# Nanobody substitutions against PqqD

The target is coenzyme PQQ synthesis protein D (PqqD) from Bacillaceae.

Target sequence: MAMGALANQYVTQAAGNVVSQMGSEKVMFNTARGKYYNLGETGGEIWDIMAGPVQIKDIVARLQETYNVSESECRYQVEVFLEMMRKEELIVLGE

Starting nanobody, numbered sequentially along the chain: QVQLVESGGGLVQSGDSLRLSCTASGRTDIIYKMGWYRQAPGKRRELVADIYTNGRTKYADSVKGRFTISRDNTKDTVYLQMNSLKPEDTAVYYCNAKLFLSNESYWGKGTQVTVSS

Here is the predicted structure of the unmutated complex.
Amino acid sequence: MAMGALANQYVTQAAGNVVSQMGSEKVMFNTARGKYYNLGETGGEIWDIMAGPVQIKDIVARLQETYNVSESECRYQVEVFLEMMRKEELIVLGE
Amino acid sequence: QVQLVESGGGLVQSGDSLRLSCTASGRTDIIYKMGWYRQAPGKRRELVADIYTNGRTKYADSVKGRFTISRDNTKDTVYLQMNSLKPEDTAVYYCNAKLFLSNESYWGKGTQVTVSS
Repeated sequence: MAMGALANQYVTQAAGNVVSQMGSEKVMFNTARGKYYNLGETGGEIWDIMAGPVQIKDIVARLQETYNVSESECRYQVEVFLEMMRKEELIVLGE
Repeated sequence: QVQLVESGGGLVQSGDSLRLSCTASGRTDIIYKMGWYRQAPGKRRELVADIYTNGRTKYADSVKGRFTISRDNTKDTVYLQMNSLKPEDTAVYYCNAKLFLSNESYWGKGTQVTVSS
């Protein structure tokens, strides 16, 4: 996939996950795989943004409004986080 | 890696004030939140105050109105101004930093605050 195309990629939450708020952090259980995932505070915010379909570039933009992180570092960290979520089948990619 | 160095602890009397400081070094570019925790002997470590890089703050109920957390934007330093200190504030105070999209957080070695009656 071209680097520019990744930014325009849509993502959304996959079904079948139970999320619990633990203080400021989220812990998620995938019922089909029987696995727990600690999303943390900032990962939990990404999860919430993906309640409906959203472009990856817009996830980055919204996080920069809240956190003082450079665009390039934010994009890198978000992409790493989302790749883990994709490998675990926790998100759905689309157009 | 992040390193955190606290200072400003000491022995004071009830009603006195102290100011703690904590300076971060290393990967400070991805710190999204810094804060102070405290632990009294035989008790669990508890949150005292947090400050986010956007300036948002959070306080434990037991310190609201008496403690103020603040940040020096140019030095990766946070402060805890502790006013109207009470004996129950006696504890080791730890600086904490949390990193963006990481499950890891970093802790200082702690500074002792002792409040006598």

Every structure and effect on binding here is a computational prediction, not a measurement.

## Mutant 1: Leu100 and Gly101

Does the nanobody stick better with leucine in place of Phe100 and glycine in place of Leu101?

Prediction: No, binding is far worse, and no reliable complex emerges. In CDR3, Phe100 rests against target Thr42, Leu63, Tyr67, Val69, Cys74 and Gln77. Leu101 packs against target Thr42, Ile46, Gln77, Val78 and Phe81, and its backbone hydrogen-bonds to Thr42. Shrinking both probably underfills this largely hydrophobic patch. The baseline, meaning the best design so far, changes only where stated.

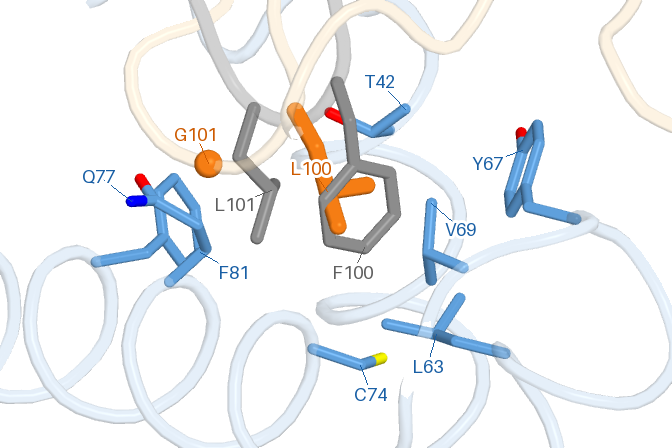
Leu100 and Gly101 near target Thr42, Tyr67 and Phe81, with old side chains gray, new ones orange and target residues blue. The close-ups each come from a single predicted structure, whose polar contacts are dashed; the description keeps to bonds found in a majority of the models.

## Mutant 2: Trp100 and Glu101

Do tryptophan in place of Phe100 and glutamate in place of Leu101 strengthen, weaken or preserve binding?

Prediction: They weaken it greatly, leaving the pose uncertain. Tryptophan may crowd the patch, and glutamate would put a charge against target Ile46, Val78 and Phe81. Either could be responsible.

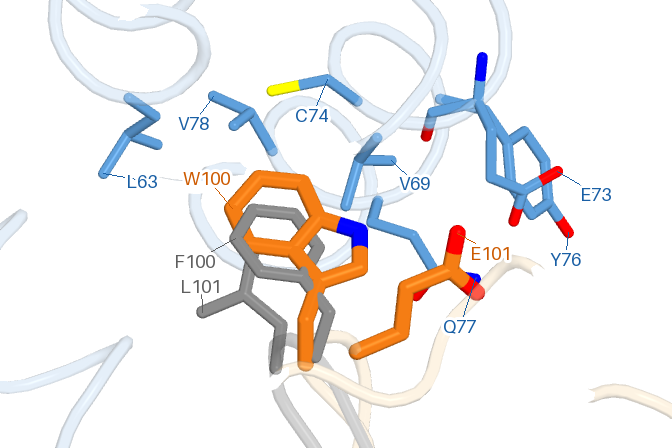
Trp100 and Glu101, overlaid on the baseline pose, near target Cys74, Gln77 and Val78.

## Mutant 3: Asn52 and Met100

Do asparagine in place of Tyr52 and methionine in place of Phe100 destabilize the association?

Prediction: Yes, severely, with no dependable pose. Tyr52 in CDR2 packs against target Glu41 and hydrogen-bonds to it, and asparagine may be too short to do so. Methionine also replaces a rigid ring with a flexible chain, so the cause is unresolved.

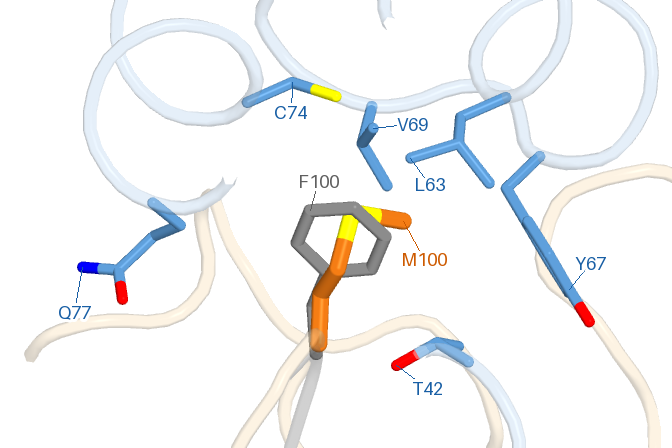
Met100 near target Leu63, Tyr67 and Cys74.

## Mutant 4: Leu29

Is leucine in place of Asp29 worth keeping?

Prediction: No, binding declines sharply, and the binder has no clear placement. Asp29 in CDR1 lies near target Glu73, so removing its like charge might seem helpful. The contacts do not explain the loss, though a greasy side chain may suit this polar spot poorly.

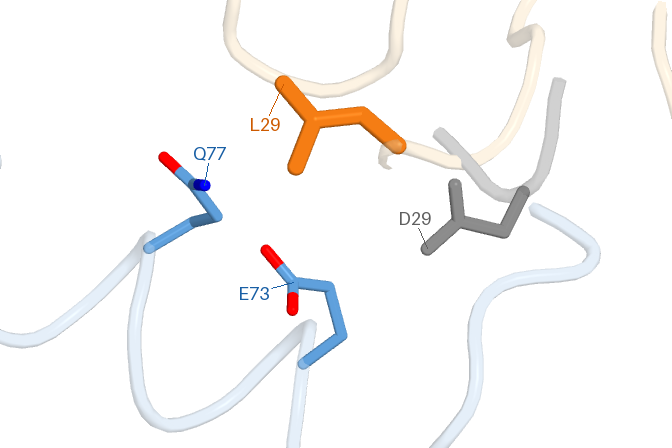
Leu29, overlaid on the baseline pose, near target Glu73 and Gln77.

## Mutant 5: Asn53

Is asparagine in place of Thr53 beneficial, detrimental or neutral?

Prediction: Neutral. This CDR2 position trades a hydrogen bond to the backbone of target Asn68 for packing against the same loop residue, apparently an even exchange.

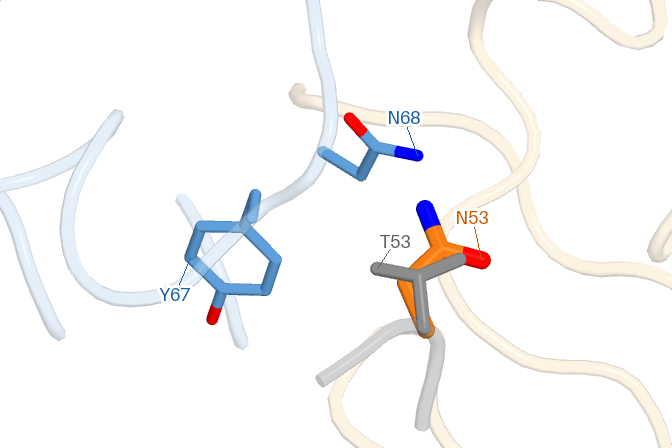
Asn53 beside target Tyr67 and Asn68.

## Mutant 6: Tyr33 and Lys101

Do tyrosine in place of Lys33 and lysine in place of Leu101 help or hurt?

Prediction: They hurt badly, and no credible pose remains. Tyrosine cannot reproduce the salt bridge from Lys33 in CDR1 to target Glu41, while lysine brings charge to Leu101's hydrophobic site. Both are plausible costs.

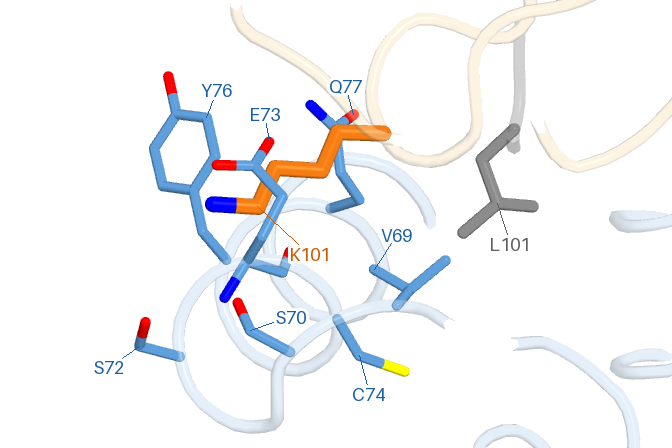
Lys101, overlaid on the baseline pose, near target Glu73, Tyr76 and Gln77.

## Mutant 7: Leu100

Does leucine in place of Phe100, on its own, make the binder stick better?

Prediction: Yes, binding improves, and this becomes the baseline. Leucine's packing narrows to target Thr42 and Cys74, while binder Asn103 gains a hydrogen bond to the backbone of target Asn38. The smaller side chain may let CDR3 settle more comfortably. This also implicates Gly101 in mutant 1.

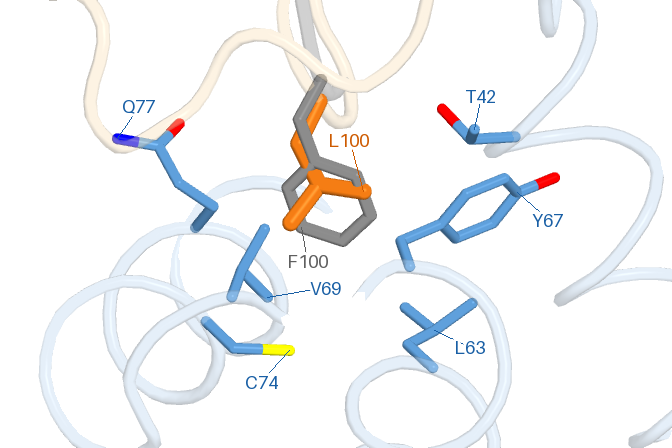
Leu100 near target Thr42 and Cys74.

## Mutant 8: Asn58 and Gly101

What is the best estimate for asparagine in place of Lys58 with glycine in place of Leu101?

Prediction: Binding weakens greatly, with no trustworthy pose. Lys58 in CDR2 only grazes target Ser24 and Glu41, so the likelier cause is losing Leu101's extensive packing.

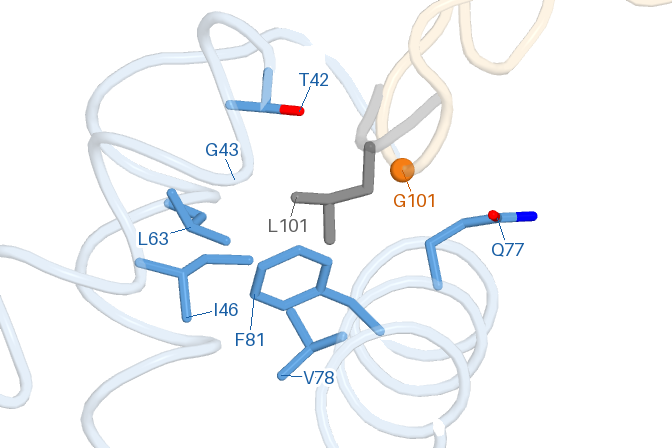
Gly101 near target Ile46, Val78 and Phe81.

## Mutant 9: Phe32 and Gly101

Is the association less stable with phenylalanine in place of Tyr32 and glycine in place of Leu101?

Prediction: Yes, much less, and the pose is unresolved. Tyr32 in CDR1 packs against target Glu41, Thr42 and Tyr67 and hydrogen-bonds to Glu41. Phenylalanine lacks its hydroxyl, but Gly101, shared with earlier large losses, is the stronger suspect.

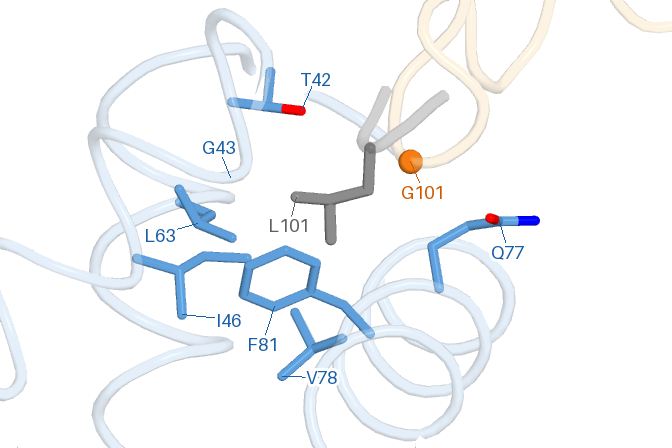
Gly101 near target Thr42, Ile46 and Phe81.

## Mutant 10: Phe32 and Tyr58

Would phenylalanine in place of Tyr32 and tyrosine in place of Lys58 be worth adopting?

Prediction: No, binding declines. Phe32 keeps the ring's packing but loses the hydrogen bond to target Glu41, and Tyr58 makes no lasting contact. The missing hydroxyl is a likely cause, though it is not tested alone.

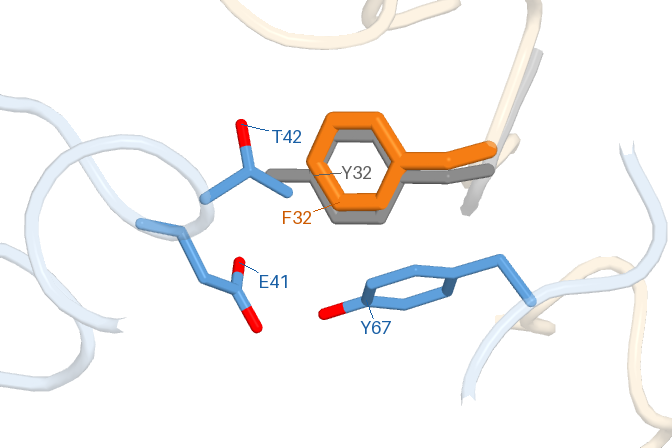
Phe32 beside target Glu41, Thr42 and Tyr67.

## Mutant 11: Asn53 and Thr103

Which label fits asparagine in place of Thr53 with threonine in place of Asn103: beneficial, detrimental or neutral?

Prediction: Beneficial, and both join the baseline. Thr53 now only brushes target Tyr67 and Asn68, whereas Asn53 packs against both and hydrogen-bonds to the Asn68 backbone. Thr103 in CDR3 trades its predecessor's hydrogen bond for packing against target Asn38, on a strand. Asn53 alone was neutral in the starting design, so the credit stays with the pair.

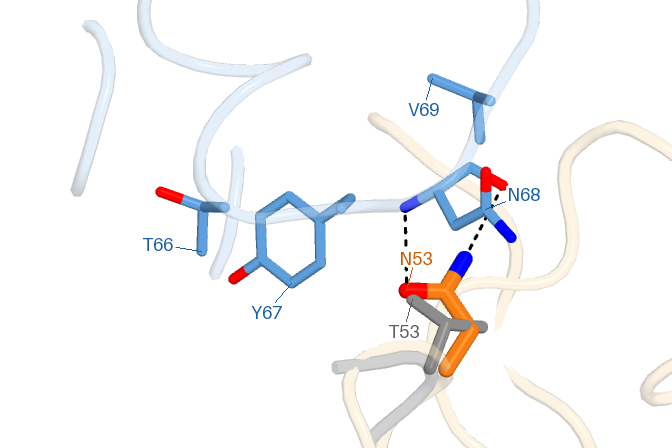
Asn53 beside target Thr66, Tyr67 and Asn68.

## Mutant 12: Asp30 and Met103

Does aspartate in place of Ile30, with methionine in place of Thr103, help or hurt?

Prediction: It hurts greatly. Ile30 in CDR1 packs against target Glu73 and Gln77. Aspartate hydrogen-bonds to Gln77 but sets a negative charge beside Glu73, a probable penalty. Met103 still touches target Asn38, and binder Tyr52 replaces Asn53 in packing against target Tyr67.

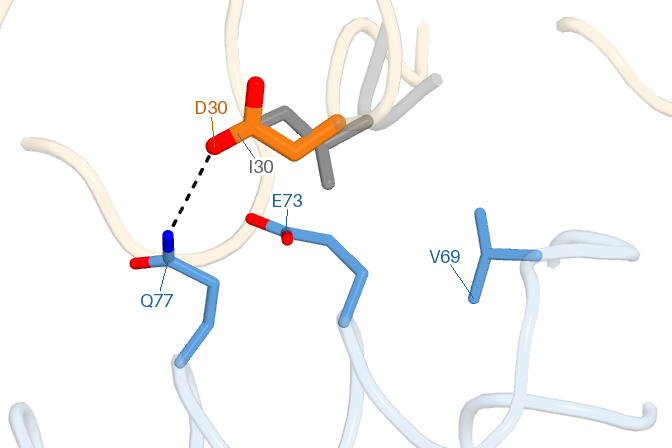
Asp30 near target Glu73 and Gln77.

## Mutant 13: Val32

Does valine in place of Tyr32 tighten binding?

Prediction: No, binding is far worse. Valine reaches only target Tyr67, losing the packing with Glu41 and Thr42 and the hydrogen bond. Binder Lys98 gains a salt bridge to target Glu25, and Leu100 packs against target Gln77, but these apparently cannot replace the ring and its hydroxyl.

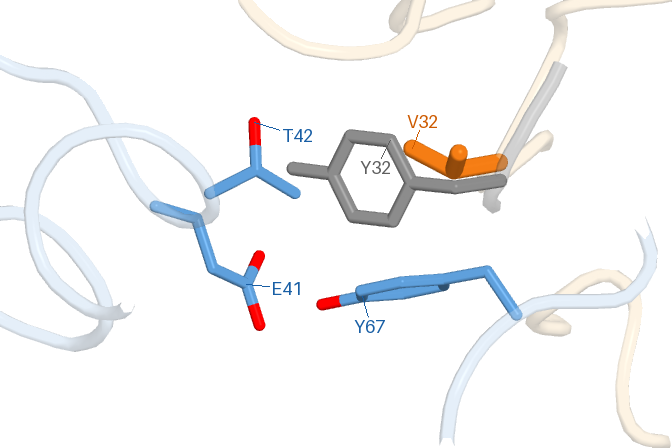
Val32 near target Glu41, Thr42 and Tyr67.

## Mutant 14: Ser53 and Leu103

Is binding strengthened, weakened or preserved by serine in place of Asn53 and leucine in place of Thr103?

Prediction: Preserved. Serine gives up asparagine's contacts but hydrogen-bonds to the backbone of target Tyr67, and Leu103 still packs against target Asn38. Both positions seem to allow some variety.

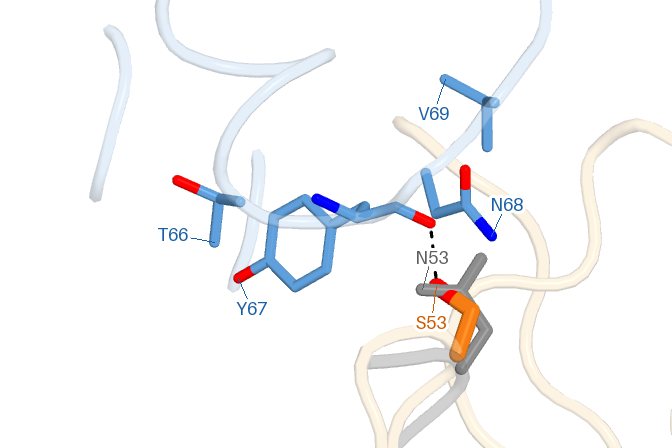
Ser53 beside target Tyr67 and Asn68.

## Mutant 15: Asn29 and Asn58

Do asparagine in place of Asp29 and asparagine in place of Lys58 loosen the association?

Prediction: No, stability is about the same. Asn29 packs against target Glu73 without the repulsion, but binder Arg27 loses its salt bridge to Glu73, perhaps cancelling the benefit. Position 58 has no persistent contact either way.

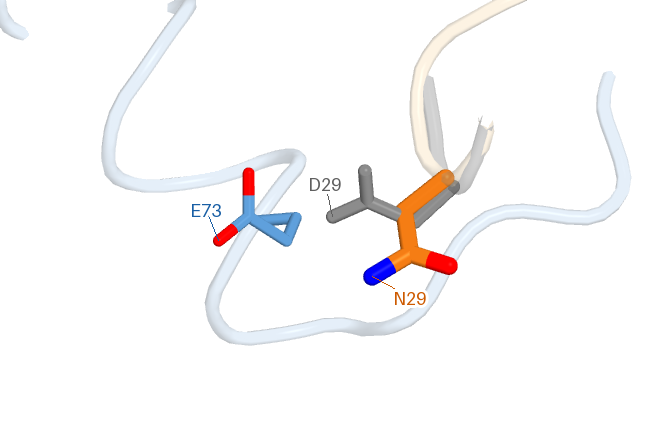
Asn29 beside target Glu73.

## Mutant 16: Ser29 and Glu102

Are serine in place of Asp29 and glutamate in place of Ser102 worth keeping?

Prediction: Yes, binding improves, and both enter the baseline. Ser29 turns the repulsion with target Glu73 into a hydrogen bond. Glu102 in CDR3 hydrogen-bonds to target Gln77, where serine made no regular contact. The binder's Leu100 backbone also bonds to Gln77, and its Tyr52 packs against target Tyr67. Together these seem to outweigh Arg27's lost salt bridge.

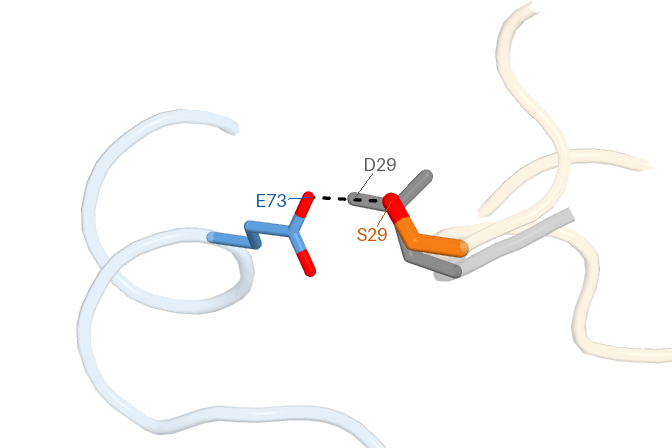
Ser29 beside target Glu73.

## Mutant 17: Arg53

Would arginine in place of Asn53 count as beneficial, detrimental or neutral?

Prediction: Detrimental. Arginine still packs against target Tyr67 and Asn68 but loses the bond to the Asn68 backbone. Shorter, uncharged polar side chains probably fit this loop better.

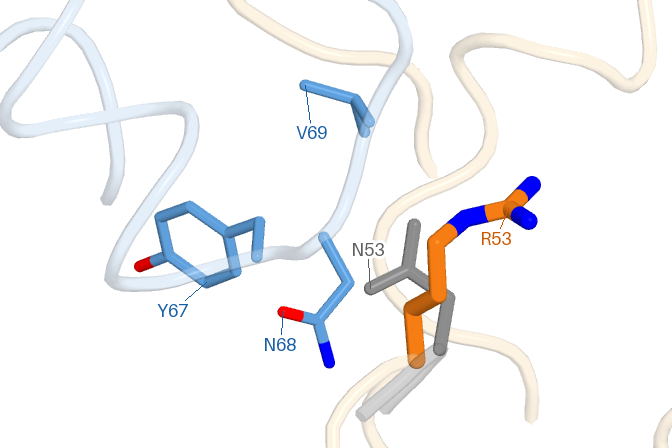
Arg53 beside target Tyr67, Asn68 and Val69.

## Mutant 18: Thr30 and Met100

Do threonine in place of Ile30 and methionine in place of Leu100 help or hurt?

Prediction: They hurt greatly. Thr30 keeps target Glu73 but loses Gln77, while Met100 leaves target Thr42, Cys74 and Gln77 for Leu63, Tyr67 and Val69. Binder Ser29 and Glu102 lose their hydrogen bonds, and Asn53 trades packing against target Asn68 for a bond to the Tyr67 backbone. The pair seems to pull the binder away from the helix carrying Glu73 and Gln77.

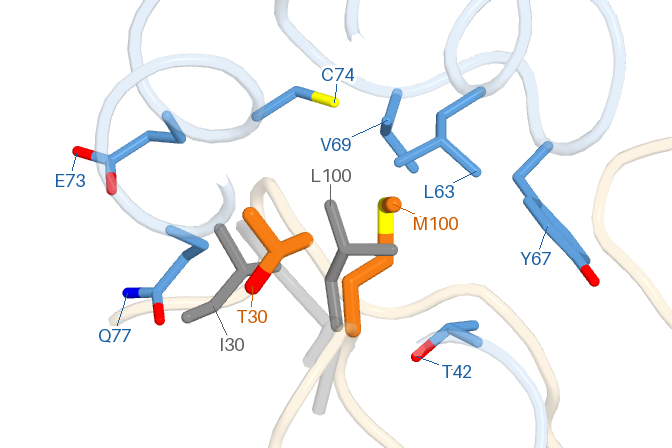
Thr30 and Met100 near target Leu63, Tyr67, Glu73 and Gln77.

## The final design

The best design is mutant 16, carrying Ser29, Asn53, Leu100, Glu102 and Thr103. It has a confidently modelled interface and is predicted to bind far better than the start.

Final sequence: QVQLVESGGGLVQSGDSLRLSCTASGRTSIIYKMGWYRQAPGKRRELVADIYNNGRTKYADSVKGRFTISRDNTKDTVYLQMNSLKPEDTAVYYCNAKLLLETESYWGKGTQVTVSS

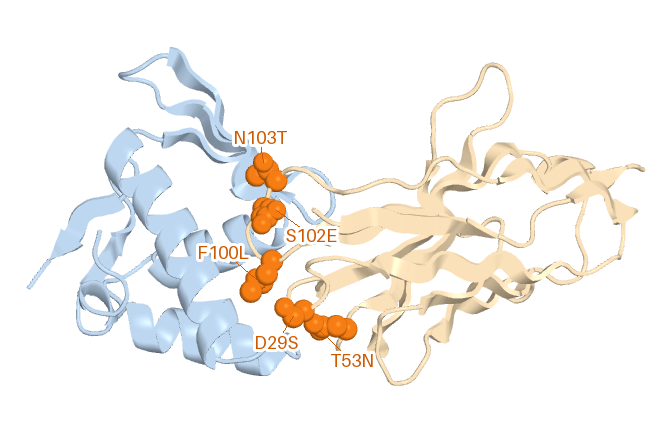
The final complex, with the target pale blue, the binder pale orange and substituted side chains as orange spheres.

## What does this target want from a binder?

The predictions favor leucines at binder positions 100 and 101, filling the hydrophobic patch between the target's helices. Around target Glu41, they favor keeping binder Tyr32 and Tyr52 for packing and hydrogen bonds, and Lys33 for its salt bridge.

Along target Glu73 and Gln77, they favor hydrophobic Ile30 surrounded by hydrogen-bonding partners: Arg27, Ser29 and Glu102. The target's Thr66 to Asn68 stretch offers backbone hydrogen bonds to short polar residues, here binder Asn53 and Asn54. Binder positions 58 and 103 appear more forgiving.

The modelled losses argue against leucine at 29, valine at 32 and arginine at 53. From paired substitutions only, they also caution against glycine or a charge at 101, aspartate or threonine at 30, methionine or tryptophan at 100, and removing Tyr32's hydroxyl.